Researcher: What is the target, and where is its binding site?

Modeller: It is a RelE/ParE family toxin from a type II toxin-antitoxin system of Neisseria sicca. The site spans several strands, nearby loops and a short helical stretch. All structures and outcomes here are computed predictions, untested by experiment.

Researcher: The target sequence is: MPPVKPFDIEISRQAQNDLLRFYRFYADQNLSDVGRRVLAAIRSSLNSLTAMPLSGRPVDETGLREWLVTFGKGGYVVLYYADVERSCIEVLKMKSQAELDYQNGGG

The starting design, a 93-residue helical minibinder, is: NDKIEILGNHLIAKSHRLEDLIEEAEKNPELVDKAVNVFKKYAHLVKLYKKKVEKYAKENDDEESEKLKKTLKKIIKLYEDLAKKVEKLIKAN

Co-folded model of the target and the binder:
């Protein structure tokens, strides 16, 4: 089969703010090196997604998808849209597992 | 609710990128078919978004429903403006 061209990645302003929030969580605890590794892990995982852009779980009929990024004991959920016409993954929002666990009240 | 708002913001961003593509297609006729295809997909997504906002607003009378209706009005205006530009682009080529 011919090789599939990897998609480009575009990060929305909201998703950029989410990344900053993830970094600040660690930097505020004097763990900025861990924060940098989190951002690198997310970038690496998204780069893998560019080769298989439709692999995220569909959210509904709009084409929005979720992609799980693992990191250490935790992870991050990435909400994105795969724009096939532009060959681009558009990252719209992210949440950390810590945020999801807190919001769910340990449930 | 949260995903409806995110979709709305996404559509606004897409409208601006589509406007840029149309402007390029005015200068470069080889891009006209791409601009039309992107517009058709954008139009379909606007229809889905409109349905989601209207369903939410039918079931809820709160601050979120008013916010979503305002965003929907903005997106409809952007869509109409883009539709006119695409029509002119097609007629010119």
């Amino acid at each position: 089969m011919p090789p599939v061209k990897p998609f480009d990645i575009e990060i929305s302003r909201q998703a950029q703010n989410d990344l900053l929030r993830f970094y600040r969580f660690y930097a505020d605890q004097n763990l900025s090196d861990v924060g940098r590794r989190v951002l690198a892990a997310i970038r690496s995982s998204l780069n893998s997604l560019t080769a298989m852009p439709l692999s995220g779980r569909p959210v509904d009929e709009t084409g929005l998808r979720e992609w799980l990024v693992t990191f250490g004991k935790g992870g991050y959920v990435v909400l994105y849209y795969a724009d096939v016409e532009r060959s681009c993954i558009e990252v719209l929002k992210m949440k950390s597992q810590a945020e999801l666990d807190y919001q769910n009240g340990g449930g | 609710n949260d995903k409806i708002e995110i979709l709305g913001n996404h559509l606004i961003a897409k409208s601006h990128r589509l406007e840029d593509l149309i402007e390029e297609a005015e200068k470069n006729p080889e891009l006209v078919d791409k601009a039309v295809n992107v517009f058709k997909k954008y139009a379909h997504l606007v229809k889905l978004y409109k349905k989601k906002v209207e369903k939410y607003a039918k079931e809820n009378d709160d601050e979120e429903s008013e916010k979503l209706k305002k965003t929907l009005k903005k997106i409809i205006k952007l869509y109409e403006d883009l539709a006119k530009k695409v029509e002119k682009l097609i007629k010119a080529n």

Could N37R, in the binder's second helix, weaken the interaction?

Modeller: Unlikely; it should strengthen it. The starting design has no confident placement on the target, whereas the variant's Arg37 forms a salt bridge with target Glu85. A long, positive side chain probably provides an anchor there. N37R carries forward.

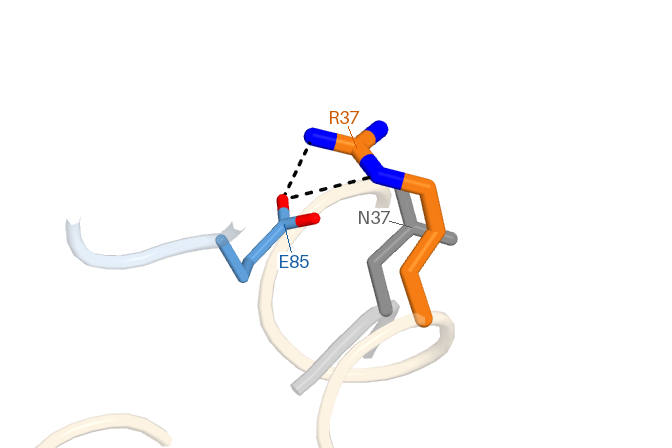
N37R beside target Glu85, with the old side chain gray, the new one orange and target residues blue. Here and below, any dashes link polar atoms that lie close in one sampled model; some don't hold up in repeat predictions, and the text doesn't count them.

Researcher: Is I6V/L45E an upgrade over the best design so far?

Modeller: No, it's a predicted downgrade, and the placement becomes uncertain. Binder Ile6, in the first helix, had packed against target Leu79, Leu92 and Lys93, and binder Leu45, in the second, against target Thr62 and Tyr81. Shortening one and charging the other could each erode hydrophobic packing.

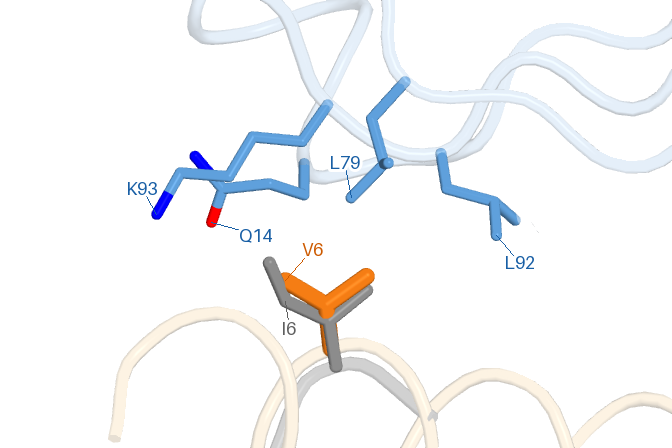
I6V with target Gln14, Leu79, Leu92 and Lys93.

Researcher: Does H10D, in the first helix, strengthen or weaken the complex?

Modeller: It is predicted to weaken it greatly. Binder His10 lay against target Tyr81, Glu90 and Leu92, hydrogen bonding to Glu90. With aspartate, no reliable pose emerges. A negative charge probably suits neither the greasy neighbours nor the glutamate.

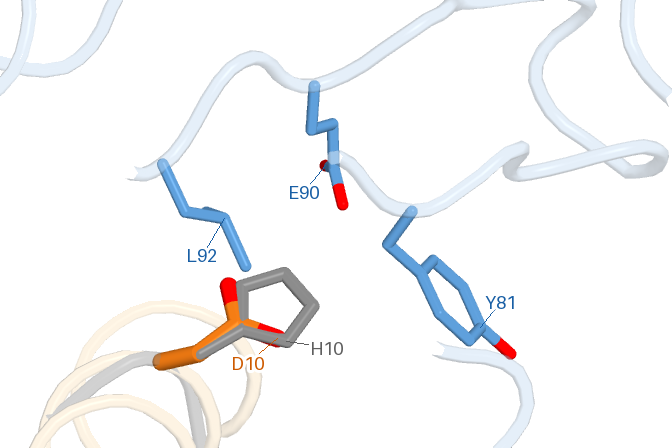
H10D, laid onto the earlier design's pose, with target Tyr81, Glu90 and Leu92.

Researcher: Could H10L weaken the interaction?

Modeller: Unlikely; it should strengthen it greatly. Binder Leu10 gives up histidine's contact with target Glu90, hydrogen bond included, but still packs against Tyr81 and Leu92. This spot seems to value a hydrophobic side chain over a polar link. H10L joins N37R.

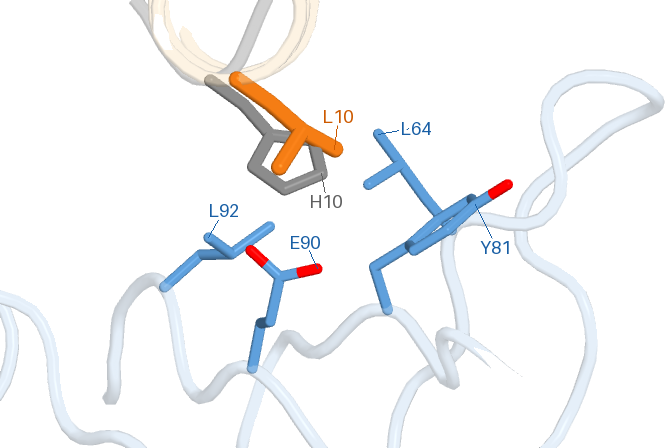
H10L with target Leu64, Tyr81, Glu90 and Leu92.

Researcher: Is reverting with R37N an upgrade?

Modeller: No, it's a downgrade in predicted binding. The salt bridge to target Glu85 disappears, and the binder's short, neutral Asn37 only grazes that residue. Arginine evidently still matters with Leu10 in place, so it stays.

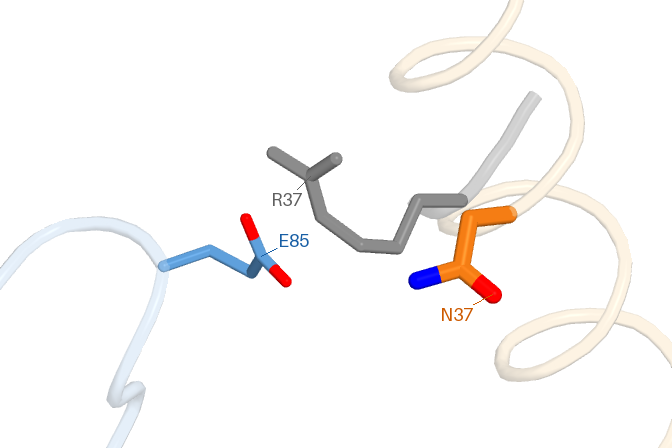
R37N beside target Glu85.

Researcher: Does A13R, in the first helix, strengthen or weaken the complex?

Modeller: Neither, by the prediction. Binder Ala13 has no lasting contact with the target, and arginine only brushes target Glu90 and Leu92, apparently too lightly to matter. Alanine stays.

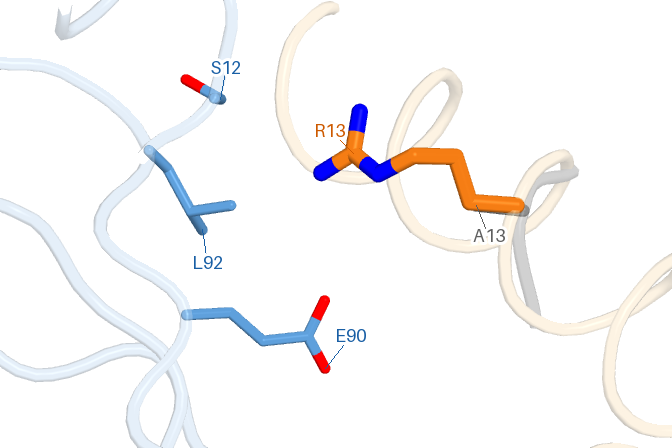
A13R with target Ser12, Glu90 and Leu92.

Researcher: Could K3I/V86I weaken the interaction?

Modeller: Unlikely; it should strengthen it. In the first helix, binder Lys3 packed against target Val59 and paired with Glu66; isoleucine instead lightly touches Asp60, Leu64 and Leu79. Binder position 86, in the third helix, stays off the interface.

Elsewhere, binder Leu10 gains packing against target Glu90, and binder Arg17 a salt bridge with target Glu10. Binder Asp2 loses its bridge to target Lys95, and binder Lys14 nears the like-charged target Arg86. The binder may be settling differently, though neither replacement can take sole credit. Both carry forward.

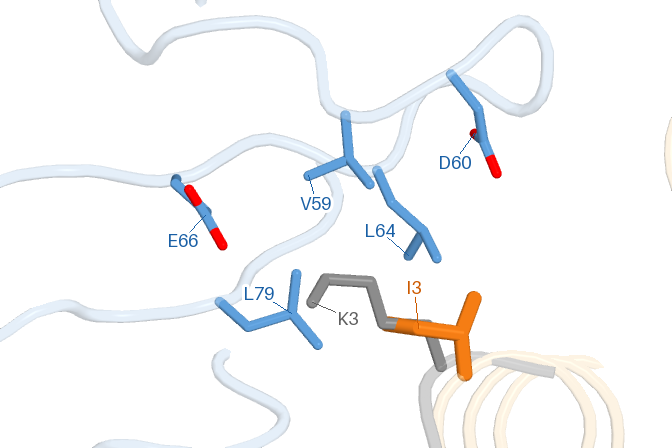
K3I with target Val59, Asp60, Leu64, Glu66 and Leu79.

Researcher: Is L18F, in the first helix, an upgrade?

Modeller: No, it's a large predicted downgrade. Neither side chain steadily contacts the target, yet binder Leu10 loses its packing against target Glu90, and binder Tyr42 its hydrogen bond to target Asp83. The bulkier ring may disturb how the binder's helices fit together.

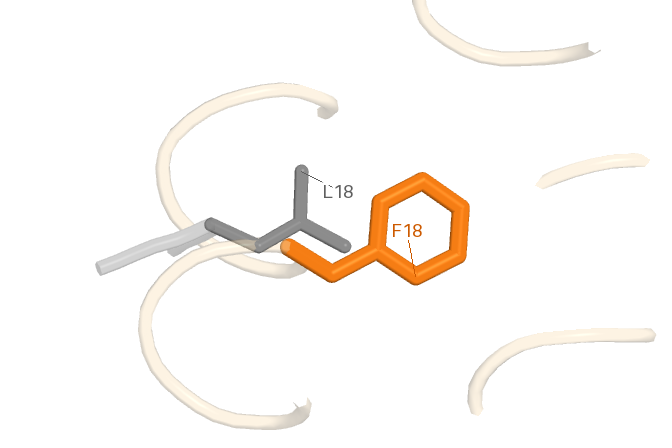
L18F, with no target residue close enough to be drawn.

Researcher: Does I6M/R37L strengthen or weaken the complex?

Modeller: It weakens the modelled complex. Binder Met6 keeps target Leu79 and Lys93 but loses Leu92. Binder Leu37 rests against target Glu85, as binder Lys41 now does, but cannot form arginine's salt bridge. Either loss could be responsible.

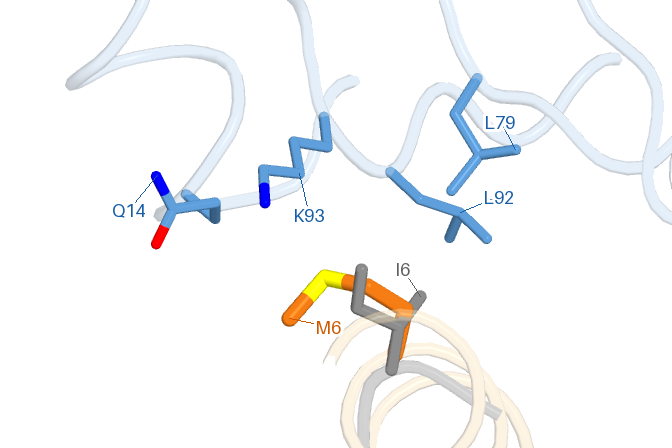
I6M with target Gln14, Leu79, Leu92 and Lys93.

Researcher: Could E19D, in the first helix, weaken the interaction?

Modeller: Yes, it likely weakens it greatly, although neither residue holds a contact with the target. Binder Lys41 gains a salt bridge to target Glu85, while the Leu10 contact with target Glu90 and the Tyr42 bond to target Asp83 vanish. Aspartate is less suited to helices, which may contribute, but the contacts leave so large a drop unexplained.

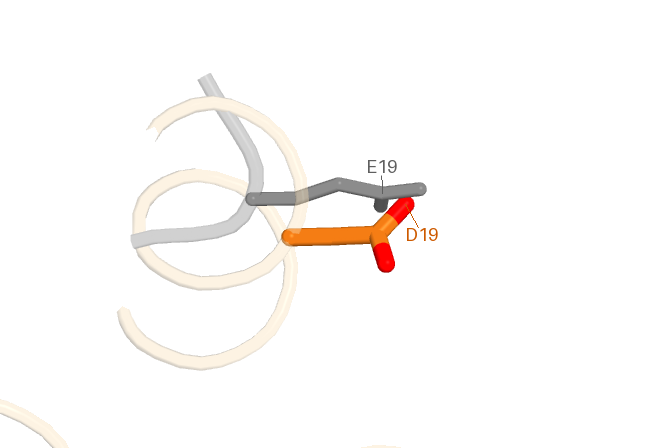
E19D, with no target residue near enough to show.

Researcher: Is D2E, at the start of the first helix, an upgrade?

Modeller: No, it's predicted to be a sideways move. Binder Asp2 forms a salt bridge with target Lys93. The longer glutamate keeps it, packs against that lysine and also pairs with Lys95. Extra charge pairing may be worth little where water can compete, and Asp2 remains.

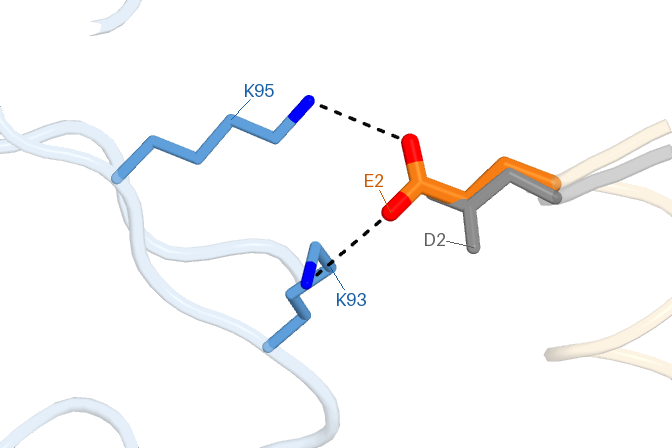
D2E with target Lys93 and Lys95.

Researcher: Does D2E/I3R strengthen or weaken the complex?

Modeller: It is expected to weaken it. Binder Glu2 again pairs with target Lys93 and Lys95. Binder Arg3 trades isoleucine's light contacts for packing against target Val59 and a salt bridge with Glu66, but comes close to the positive Arg57. The Leu10 contact with target Glu90 and the Tyr42 bond to target Asp83 are lost. Since D2E alone changes little, I3R is the likelier cause.

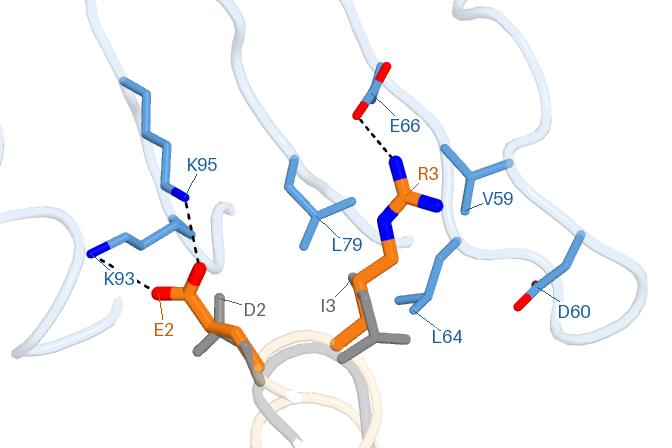
D2E/I3R with target Val59, Asp60, Leu64, Glu66, Leu79, Lys93 and Lys95.

Researcher: Could A13R/L45I weaken the interaction?

Modeller: Unlikely; it should stay similar. Binder Arg13 forms a salt bridge with target Glu90 that alanine could not, while binder Ile45 keeps target Thr62 but loses Tyr81. Binder Tyr42 swaps its hydrogen bond from target Asp83 to Tyr81, and binder Leu10 leaves target Glu90 and Leu92. Gains and losses may cancel, and neither replacement is kept.

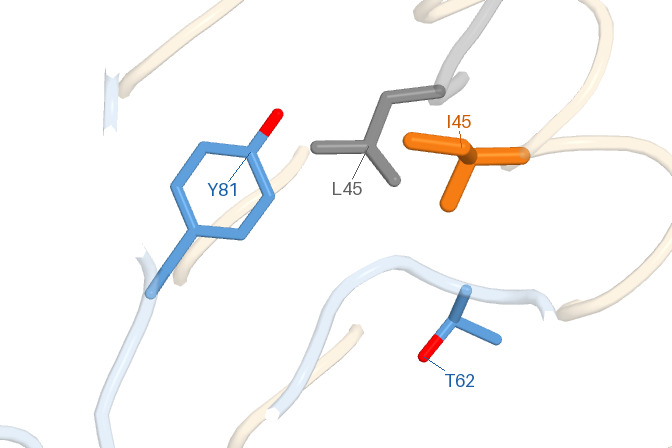
L45I with target Thr62 and Tyr81.

Researcher: Is K14M, in the first helix, an upgrade?

Modeller: No, the prediction is a downgrade. Binder Lys14 lies against target Tyr81 and forms salt bridges with Asp83 and Glu90. Methionine keeps only the packing, and binder Tyr42 also lets go of target Asp83, though binder Arg17 now pairs with it. Lysine's attraction to these acids seems to outweigh any repulsion from nearby target Arg86.

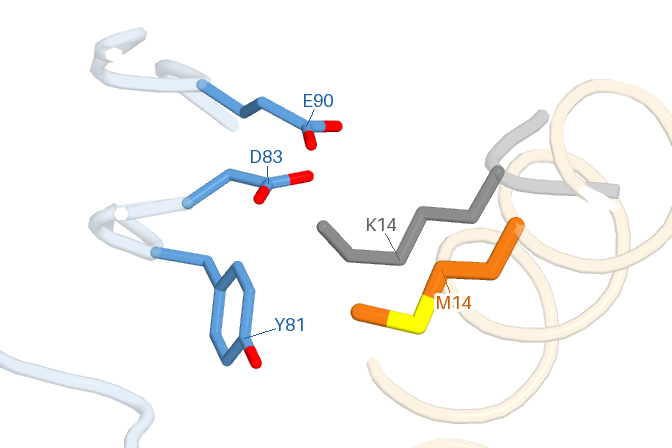
K14M with target Tyr81, Asp83 and Glu90.

Researcher: Does I6E/R37P strengthen or weaken the complex?

Modeller: It weakens it sharply in the prediction. Binder Glu6 still meets target Leu79 and Lys93 but loses Leu92, and brings charge to a hydrophobic patch. Binder Pro37 drops the salt bridge to target Glu85 and may distort the second helix, where Tyr42 loses target Asp83. Their shares of the damage cannot be separated.

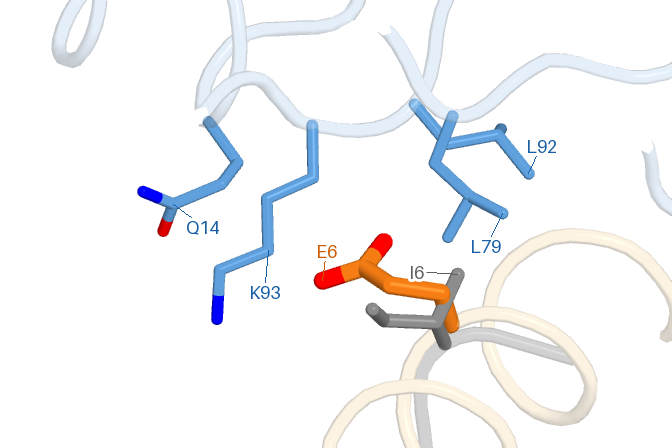
I6E with target Gln14, Leu79, Leu92 and Lys93.

Researcher: Could R37E/L48F, both in the second helix, weaken the interaction?

Modeller: Yes, it likely weakens it by a wide margin. Binder Glu37 no longer contacts target Glu85, as expected for like charges, although binder Lys34 and Lys41 pick up links to that residue. Binder Leu48 had packed against target Glu61 and Thr62; phenylalanine keeps only Thr62. The charge reversal is a plausible cause, but the larger ring may contribute.

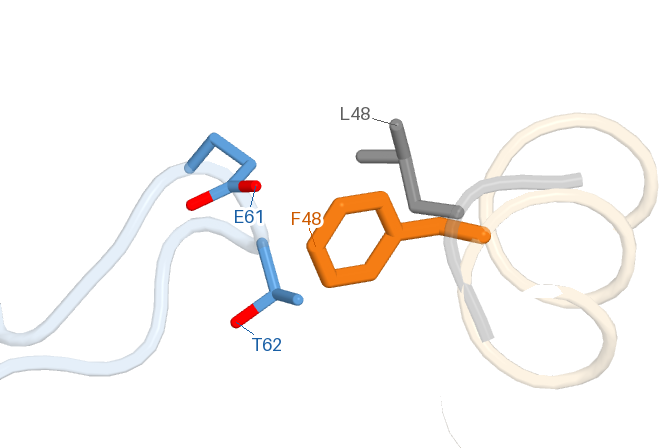
L48F with target Glu61 and Thr62.

Researcher: Is K34R/Y42F, also in the second helix, an upgrade?

Modeller: No, it's a downgrade for computed binding. Binder Lys34 only skims target Glu85, whereas arginine forms a salt bridge with it and a hydrogen bond to its backbone. But binder Tyr42 had packed against target Asp83 and hydrogen bonded to Asp83 and Arg86, and phenylalanine, lacking the hydroxyl, holds neither. That loss probably outweighs the gain, though the two replacements come together.

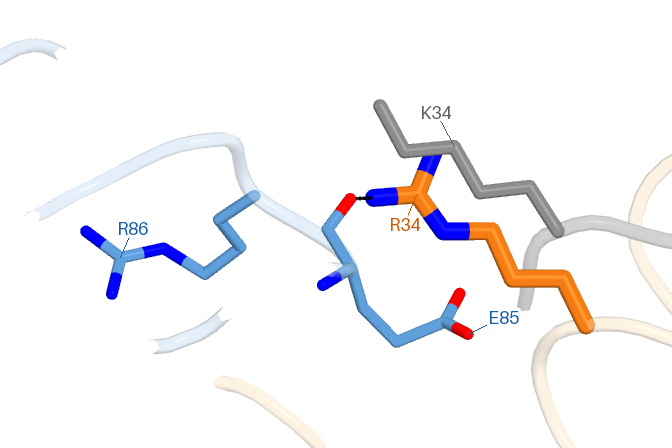
K34R with target Glu85 and Arg86.

Researcher: Does I3R alone strengthen or weaken the complex?

Modeller: It is predicted to weaken it greatly. Binder Arg3 leaves target Asp60, Leu64 and Leu79 for Val59 and a salt bridge with Glu66, much as lysine was placed. Binder Leu10 loses target Glu90, and binder Arg17 its bridge to target Glu10. A long, positive residue here may pull the first helix into a poorer position.

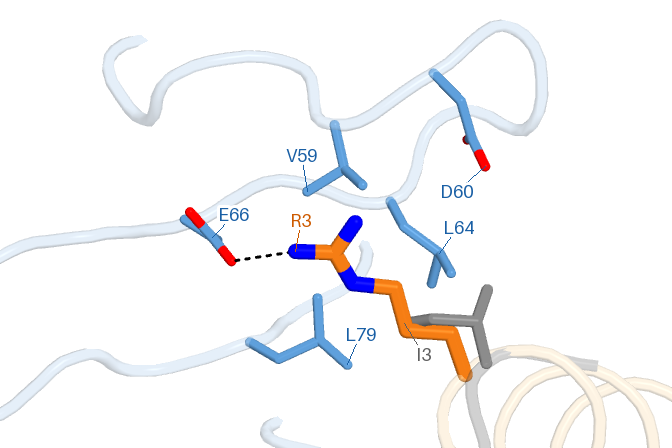
I3R with target Val59, Asp60, Leu64, Glu66 and Leu79.

Researcher: Could R17W, in the first helix, weaken the interaction?

Modeller: Unlikely; it should stay similar. Binder Arg17 pairs with target Glu10 but packs against the like-charged Arg86. Tryptophan keeps the packing and removes both the attraction and the repulsion, which may balance out. Binder Lys41 also gains a salt bridge with target Glu85. Arginine stays.

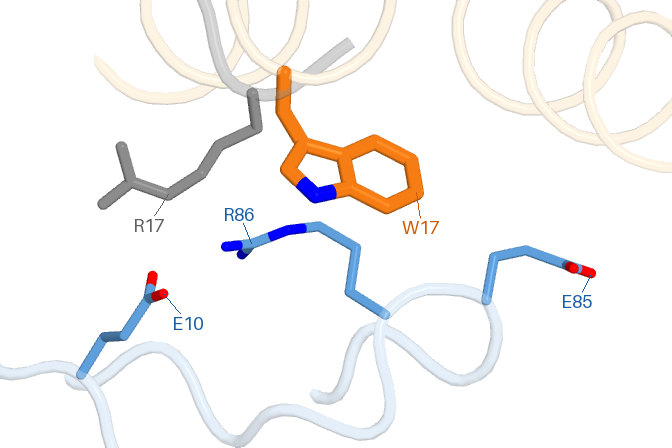
R17W with target Glu10, Glu85 and Arg86.

Researcher: Which design comes out best overall?

Modeller: The one from round seven, carrying K3I/H10L/N37R/V86I. It is predicted to bind far better than the start, with a confidently modelled interface. Its sequence is: NDIIEILGNLLIAKSHRLEDLIEEAEKNPELVDKAVRVFKKYAHLVKLYKKKVEKYAKENDDEESEKLKKTLKKIIKLYEDLAKKIEKLIKAN

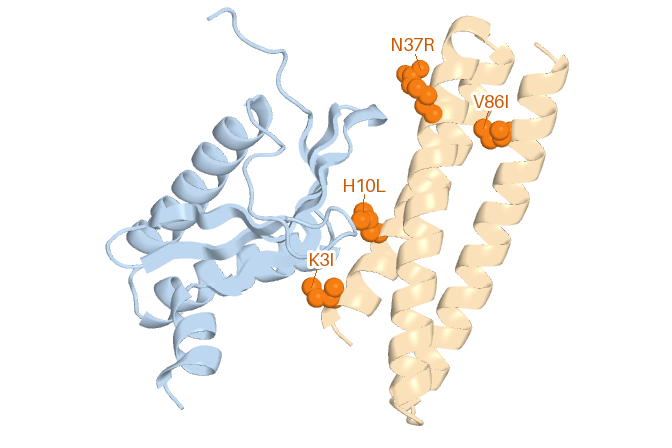
The whole final complex, with the target pale blue, the binder pale orange and the side chains that differ from the start as orange spheres.

Researcher: What does this target want from a binder?

Modeller: The predictions favor hydrophobic packing bordered by well-placed charges. On the first helix, binder Leu10 covers target Tyr81 and Leu92, Ile6 meets Leu79 and Leu92, and Leu7 meets Thr62. On the second, Leu45 and Leu48 rest against the target's Thr62 loop. The evidence is clearest for leucine at position 10, since 6, 45 and 48 change only alongside other positions.

Around that patch, they favor arginine at binder position 37 for target Glu85, lysine at 14 for Asp83 and Glu90, and probably tyrosine at 42 for Asp83 and Arg86. Binder Val38 also packs against target Glu85, and binder Lys52 pairs with target Asp60, though neither is varied. Binder positions 2, 13 and 17 tolerate the replacements tried.

They disfavor aspartate at binder position 10, arginine in place of Ile3, and probably acids at 6, 37 and 45. Leu18 and Glu19 are best left alone even though they lie off the interface, and an added salt bridge is no guarantee of better predicted binding.